The target is an anti-sigma factor antagonist from Amycolatopsis.

Target sequence (residues named without a prefix): MSQPPGSLKLETTWPQDGLAVVVVGGDLDMLTAPRLRGVLDELLARSPKAIVVDLTSVEFLGSAGLAALMRAHEQAGDVRLRIVAPAREVHRAFTVTGLDEVLALYPTREAALTAV

Starting antibody Fv (heavy chain H: and light chain L:, each numbered sequentially): VH: EVQLQQSGPELVQPGASVKISCKTSGYTITDFAIHWVKQSHGKSLEWIGGILDGLGYTSYKQSFKDKATLTVDKSSSTAYMELNSLTSEDSAVYYCATGGGPYWGQGTLVTVSA VL: DILLTQSPAILSVSPGERVSFSCRASQSLYKRLHWFQQRINGSPRLLIEYASYRLSGIPSRFSGSGSGTDFTLTINSVESEDIADYYCQQLLTKPKTFGSGTKLEIK

Predicted starting complex, target first:
Amino acid sequence: MSQPPGSLKLETTWPQDGLAVVVVGGDLDMLTAPRLRGVLDELLARSPKAIVVDLTSVEFLGSAGLAALMRAHEQAGDVRLRIVAPAREVHRAFTVTGLDEVLALYPTREAALTAV
Amino acid sequence: EVQLQQSGPELVQPGASVKISCKTSGYTITDFAIHWVKQSHGKSLEWIGGILDGLGYTSYKQSFKDKATLTVDKSSSTAYMELNSLTSEDSAVYYCATGGGPYWGQGTLVTVSA
Amino acid sequence: DILLTQSPAILSVSPGERVSFSCRASQSLYKRLHWFQQRINGSPRLLIEYASYRLSGIPSRFSGSGSGTDFTLTINSVESEDIADYYCQQLLTKPKTFGSGTKLEIK
């Protein structure tokens, strides 16, 4: 059965103590971004060392998705928020808005996981 | 569709300040970044900084932190760059551009005369 | 800061020749490298984004290739209107540095 258009997939893993990875797939738009926001709010409440948001499987990244990431950035405190944005269209969304000036972007999950 | 129209050339004395405008149309200036680039005569392009006014963020290349100030006037859809304490090394063409570079202003020549 | 080294500084070719421009980065950019053309007295013009994506309106004789640290812009058959300076720019990290440029001359 094919996946419905506009669906969002979220999977959270903890590959190390204090290091959360949120794997995001599908569309981040006005309908779906609140789910990502909720996951990020819950993770931030646990005060991990870092949260990696992996956008490798994101098909569409709209302004609502960008806003959810910016909210997490503003609320992060000492938590390091790292964004994996390998695809051209996804990375371009950050470049066009200028959010690549603010958010810590990584071209691969490996780069984000090994960042200091 | 997207157009960036810069203010005209400036001839200024050392020690003065200048404010270059970049009027945008077809572009939501508060939600998208405007970048500024310097090009001295016969030399390469040098990124100065960028402004994303809607989120209150600006960024500068370290060498320009004390030289340039980036602002936006939302009501006129105009970005500005102010250059202070001008010296002959500041004589250049200055460009504004959209994020990633698909649209550029026509450039503003600043000449600092001795 | 990421250093972009463009070579050679000047390319001198005859009309119709194939020409290639080199841009080498001091660290991997993956594909976060753009190419610009600047004609005399003109503004920079984006030709290629993300190493190989040619923008709408750019003639098909322009192409880009590479990833990591080595990138190439190619003009398959140079025309007189291609006389210009060509710059690469990295978009991996701040400051978003440009290369030193390569000047294309027609013999």

All structures and binding effects here are predictions from modelled interfaces, not measurements.

## Variant 1: H:59 and L:32

What happens on changing H:serine 59 to lysine and L:arginine 32 to alanine? The variant ranks worse than the starting design. Originally, H:Ser59 hydrogen-bonds to Glu101, while L:Arg32 hydrogen-bonds to the Ala85 backbone and rests against His91 and Pro107. Alanine is too short to replace that reach, but the variant cannot be placed reliably on the target, and either swap could be responsible.

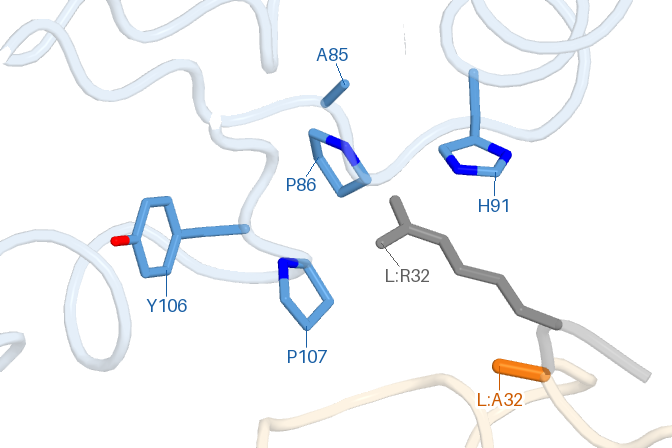
L:arginine 32 to alanine, laid onto the earlier pose near Ala85, His91 and Pro107, with the old side chain gray, the new one orange and target residues blue. The close-ups each come from a single predicted structure, whose polar contacts are dashed; a bond that most other predictions lack is treated as absent in the text.

## Variant 2: H:57

Does changing H:tyrosine 57 to tryptophan matter? The prediction is essentially unchanged. Both rings lie against Val102, and the larger one finds no new partner. This CDR-H2 position seems to tolerate extra bulk without profiting from it, so tyrosine stays.

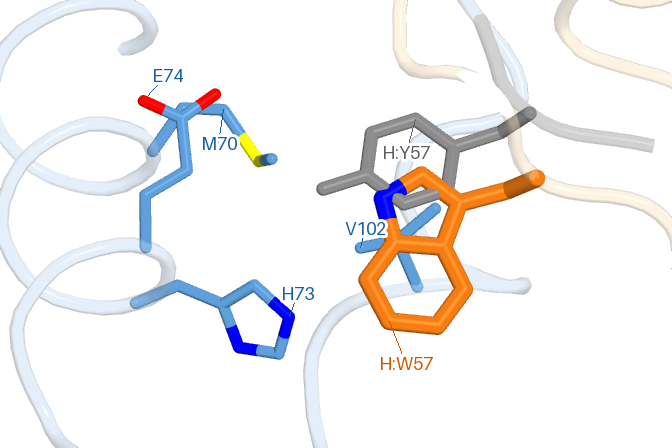
H:tyrosine 57 to tryptophan, with Met70, His73, Glu74 and Val102.

## Variant 3: H:27 and H:52

How does the design fare with H:tyrosine 27 to lysine and H:leucine 52 to aspartate? The calculation disfavors the pair, and both are dropped. H:Tyr27 only grazes Val96, whereas H:Leu52 sits against Gly98 and Leu99. Putting a charge on that nonpolar patch is a plausible cost, though the variant has no dependable binding geometry in which to check.

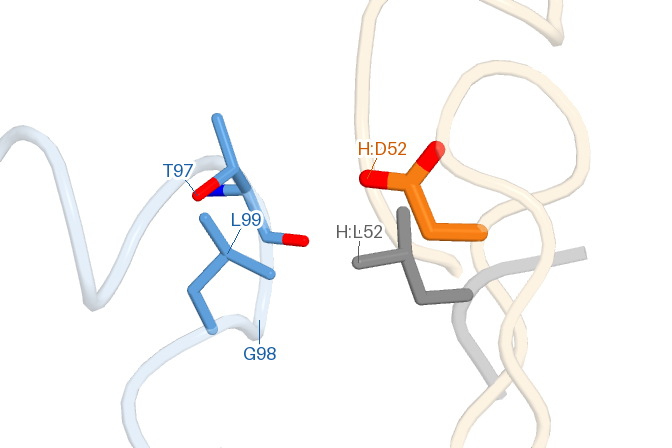
H:leucine 52 to aspartate, with Thr97, Gly98 and Leu99.

## Variant 4: H:27 and L:53

What about H:tyrosine 27 to phenylalanine with L:tyrosine 53 to arginine? This variant comes out far behind in the prediction and is discarded. The first swap merely removes a hydroxyl at the edge of the interface. The second replaces a ring lying on Arg88 with a positive charge, which could repel it. That remains an inference, since the swaps come together and the modelled complex is uncertain.

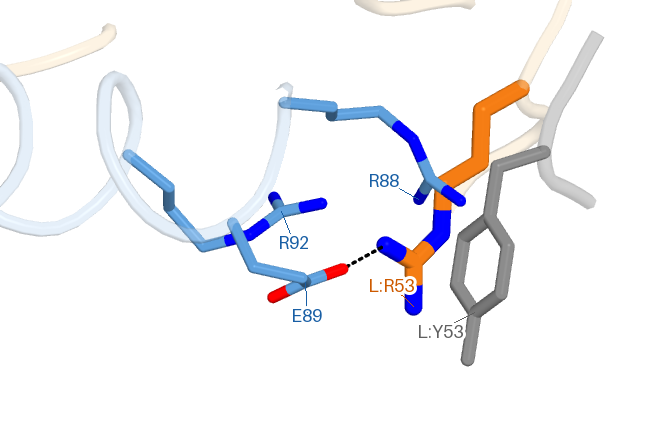
L:tyrosine 53 to arginine, with Arg88, Glu89 and Arg92.

## Variant 5: L:30 and L:53

Where do L:tyrosine 30 to leucine and L:tyrosine 53 to tryptophan lead? Together they are computed to be highly unfavorable, so the starting design stands. L:Tyr30 covers Pro107 and Thr108, and L:Tyr53 leans on Arg88. Leucine gives up a flat face, and tryptophan may be too bulky, but no trustworthy pose emerges to test either idea.

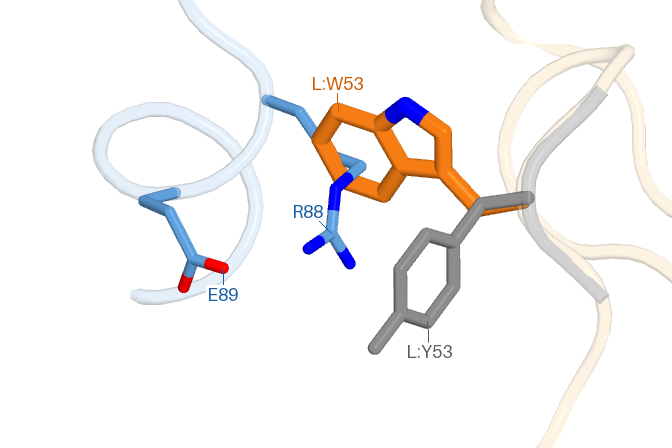
L:tyrosine 53 to tryptophan, laid onto the earlier pose beside Arg88 and Glu89.

## Variant 6: H:57 and L:32

What follows from H:tyrosine 57 to phenylalanine and L:arginine 32 to tryptophan? The variant ranks better and becomes the best design so far, with both swaps carried forward.

L:Trp32 gives up arginine's hydrogen bond to Ala85, but keeps His91 and Pro107 and extends to Leu105 and Tyr106. A broad indole ring should suit this largely nonpolar surface. H:Phe57 has no consistent contact where tyrosine touched Val102. Elsewhere, H:Ala33 gains a backbone-to-backbone hydrogen bond with Val96 and settles against Thr97. The tryptophan looks the likelier contributor, although the pairing prevents firm credit.

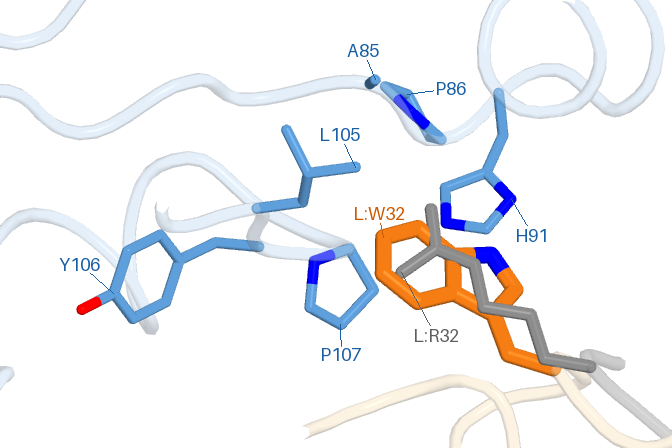
L:arginine 32 to tryptophan, with Ala85, His91, Leu105, Tyr106 and Pro107.

## Variant 7: H:52 and L:50

What is the effect of H:leucine 52 to valine plus L:tyrosine 50 to phenylalanine? They come out behind the best design so far in the prediction, and neither is kept.

The shorter H:Val52 touches Gly98 instead of Thr97 and Leu99. L:Phe50 still meets Arg88 and His91, but loses Arg92 and, lacking a hydroxyl, the hydrogen bonds to His91 and the Arg92 backbone. H:Ala33 also lets go of Val96 and Thr97. Around Glu101, H:His35 and a hydrogen bond from H:Ser59 come in as H:Trp47 drops out. Both swaps sacrifice contacts, so either may contribute.

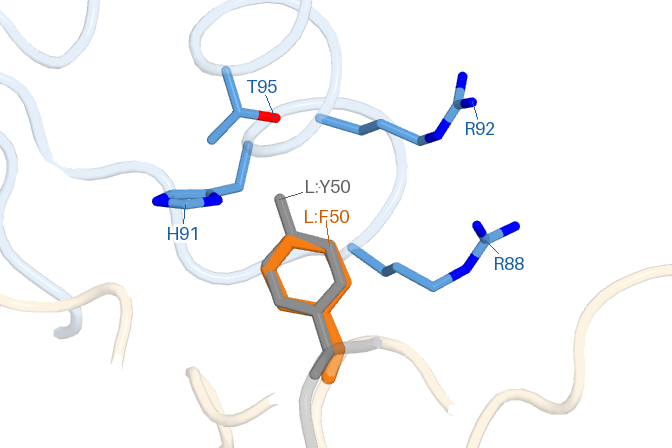
L:tyrosine 50 to phenylalanine, with Arg88, His91, Arg92 and Thr95.

## Variant 8: H:32

Does H:phenylalanine 32 to tyrosine make a difference? The calculation finds little to choose between them. Either ring rests on Val96 from CDR-H1, and the added hydroxyl gains no target partner. The ring appears to do the work, and phenylalanine remains.

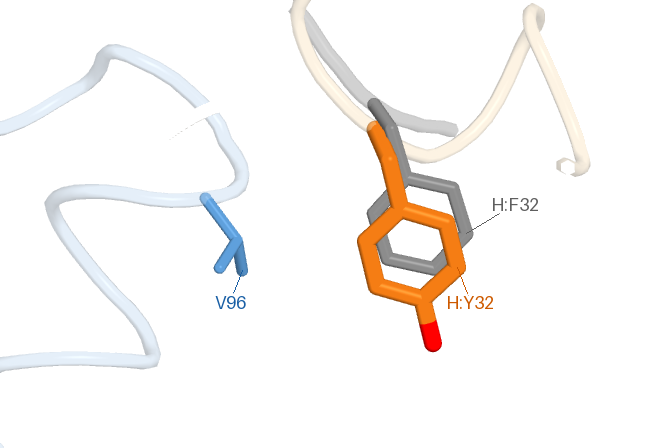
H:phenylalanine 32 to tyrosine, beside Val96.

## Variant 9: L:30

What does L:tyrosine 30 to leucine do alone? It is computed to be unfavorable, so tyrosine is retained. Leucine still touches Pro107, while H:Ala33 loses Thr97 and H:His35 picks up Glu101. These shifts do not clearly explain the result, though a flat aromatic face may fit proline better than a branched chain does. This swap may therefore account for part of the loss in variant 5.

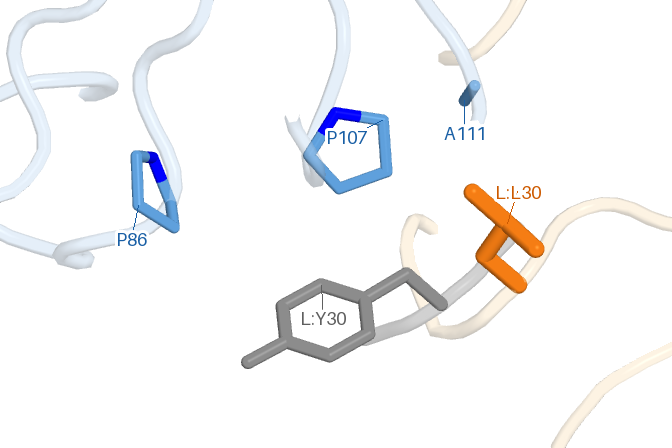
L:tyrosine 30 to leucine, with Pro86, Pro107 and Ala111.

## Variant 10: H:99 and L:50

How do H:glycine 99 to aspartate and L:tyrosine 50 to asparagine compare with the best design so far? They rank far worse and are set aside. H:Gly99, in CDR-H3, just brushes Thr95 and Val96, where a charged side chain might crowd the interface. Asparagine can hydrogen-bond, but lacks the ring and reach with which L:Tyr50 spans Arg88, His91 and Arg92. With the variant's placement unresolved, both explanations are tentative.

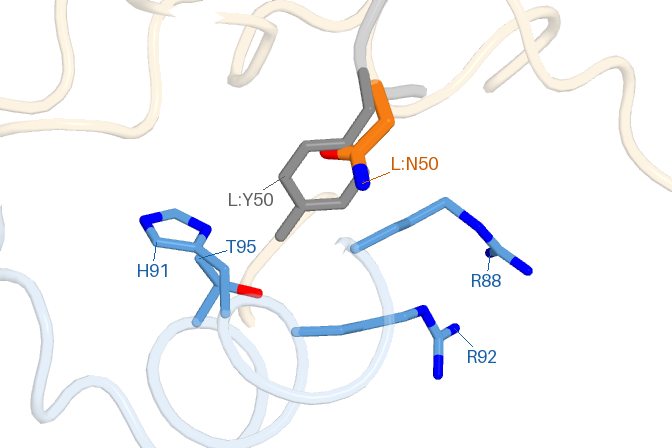
L:tyrosine 50 to asparagine, laid onto the earlier pose near Arg88, His91 and Arg92.

## Variant 11: H:52 and L:32

What if H:leucine 52 to isoleucine accompanies L:tryptophan 32 to arginine? The combination is disfavored by the calculation and goes no further. Like valine, H:Ile52 touches Gly98 in place of Thr97 and Leu99. L:Arg32 recovers the hydrogen bond to Ala85 but surrenders Leu105 and Tyr106. This fits the idea that broad packing is worth more here than that bond, although isoleucine could share the cost.

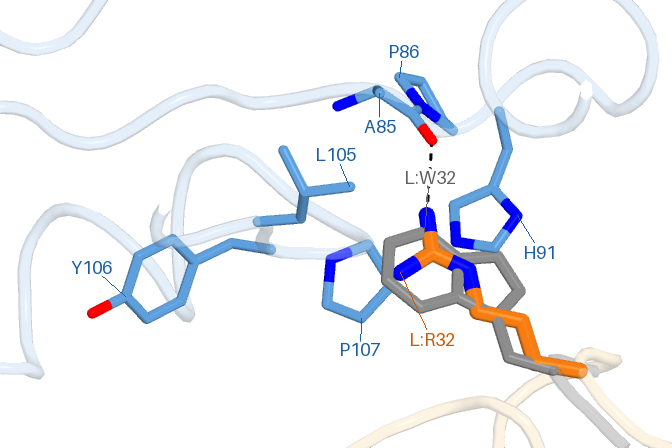
L:tryptophan 32 to arginine, with Ala85, His91, Leu105, Tyr106 and Pro107.

## Variant 12: H:59 and L:94

What comes of H:serine 59 to proline and L:lysine 94 to arginine? The pair comes out ahead in the prediction, and both swaps join the best design so far.

In CDR-L3, L:Lys94 simply lies against Glu101. L:Arg94 keeps that contact, adds Val102 and hydrogen-bonds to the backbones of Asp100, Glu101 and Leu103. Its guanidinium group is well shaped to engage the carbonyls exposed at the end of a helix. H:Pro59 touches Glu101 as serine did, while L:Tyr50 loses its packing against Arg92. The new hydrogen bonds suggest arginine drives the gain, but proline may help too.

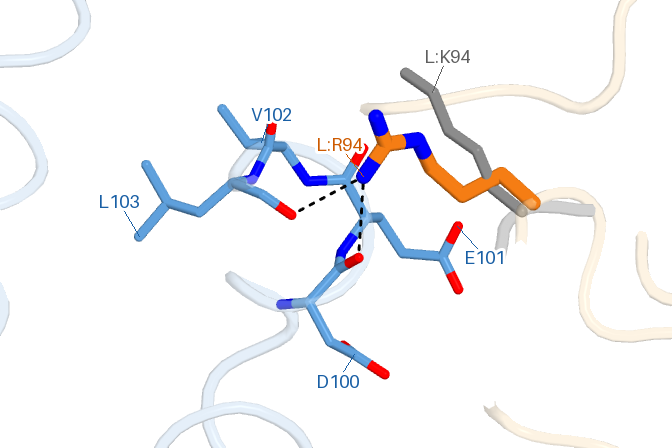
L:lysine 94 to arginine, with Asp100, Glu101, Val102 and Leu103.

## Variant 13: L:50

How does L:tyrosine 50 to isoleucine fare by itself? The calculation strongly disfavors it, and tyrosine stays. Isoleucine holds on to Arg88 but neither packs against His91 nor hydrogen-bonds to it. With the phenylalanine and asparagine variants, this suggests that the position needs both an aromatic ring and the hydroxyl at its tip.

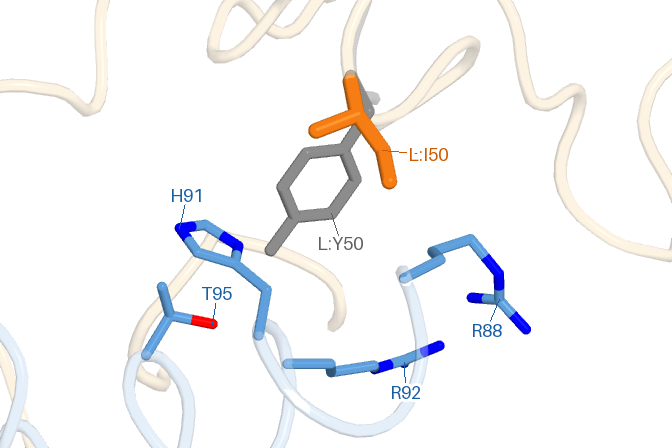
L:tyrosine 50 to isoleucine, with Arg88, His91, Arg92 and Thr95.

## Variant 14: L:92

What does L:leucine 92 to tyrosine bring? The swap is computed to be favorable and enters the best design so far. Both side chains touch Pro107, and elsewhere L:Tyr50 regains its packing against Arg92. Aromatic faces often stack well on proline, which may explain why tyrosine is preferred to leucine both here and at L:30.

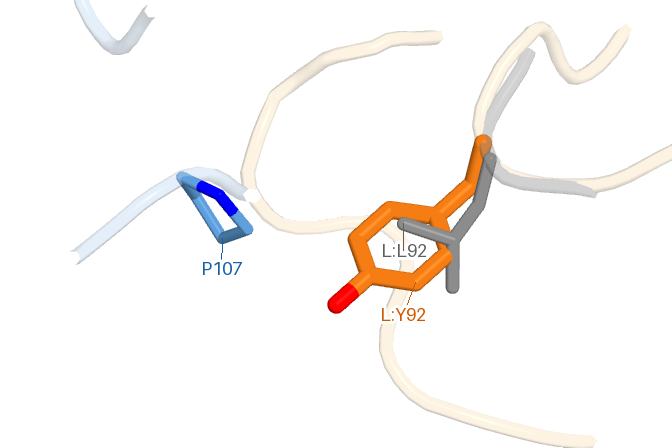
L:leucine 92 to tyrosine, beside Pro107.

## Variant 15: L:53

Does L:tyrosine 53 to histidine shift the result? It ranks about the same and is not adopted. Histidine stays against Arg88 and adds a hydrogen bond to it, perhaps offsetting the smaller ring surface. A modest ring seems sufficient here, whereas arginine and tryptophan each appeared in a pair that ranked far worse.

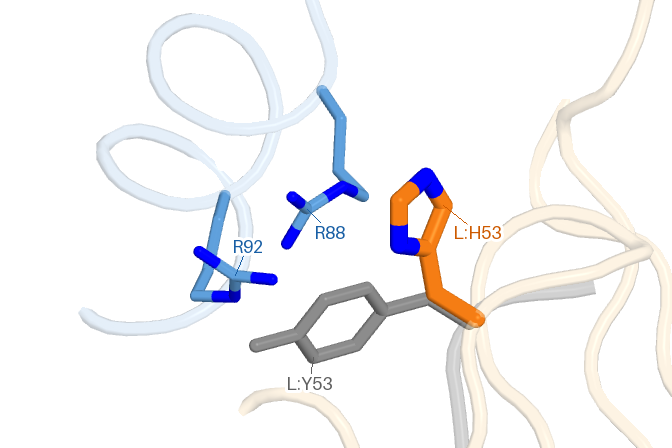
L:tyrosine 53 to histidine, with Arg88 and Arg92.

## The resulting design

Variant 14 is the best overall, ranking far better than the start with a confidently predicted interface. It carries H:Phe57, H:Pro59, L:Trp32, L:Tyr92 and L:Arg94.

Final sequence: VH: EVQLQQSGPELVQPGASVKISCKTSGYTITDFAIHWVKQSHGKSLEWIGGILDGLGFTPYKQSFKDKATLTVDKSSSTAYMELNSLTSEDSAVYYCATGGGPYWGQGTLVTVSA VL: DILLTQSPAILSVSPGERVSFSCRASQSLYKWLHWFQQRINGSPRLLIEYASYRLSGIPSRFSGSGSGTDFTLTINSVESEDIADYYCQQLYTRPKTFGSGTKLEIK

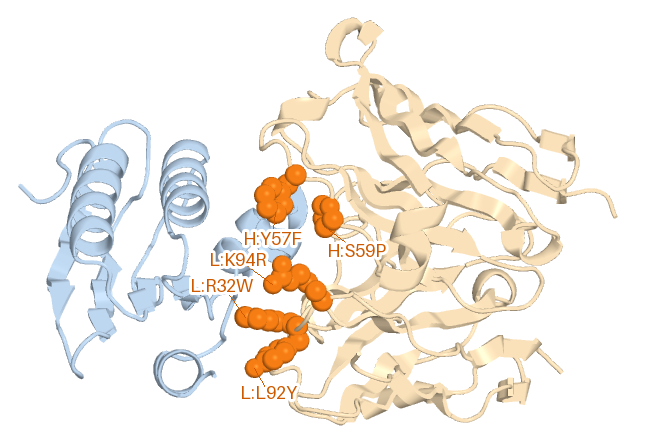
The whole final complex, with the target pale blue, the binder pale orange and side chains that differ from the start as orange spheres.

## What this target wants

The predictions favor aromatic cover around Pro107, from tyrosines at L:30 and L:92 and a tryptophan at L:32 that also reaches His91, Leu105 and Tyr106. Along the helix bearing Arg88, His91 and Arg92, they favor tyrosine at L:50 and tyrosine or histidine at L:53, beside L:Glu49, which forms salt bridges with both arginines.

Near acidic Asp100 and Glu101, the favored design supplies positive side chains: L:Lys96 for salt bridges and L:Arg94 for backbone hydrogen bonds, with H:Pro59 alongside. The heavy chain provides mostly nonpolar contacts, with phenylalanine or tyrosine at H:32 on Val96, leucines at H:52 and H:55 around Gly98, Leu99 and Met70, and a ring at H:57, which touches Val102 in the final model.

The clearest predicted warning is against trading L:Tyr50 or L:Tyr30 for an aliphatic residue. Paired swaps argue, less firmly, against losing the hydroxyl at L:50 or the tryptophan at L:32, replacing H:Leu52, adding charge at H:99, or placing arginine or tryptophan at L:53 beside Arg88.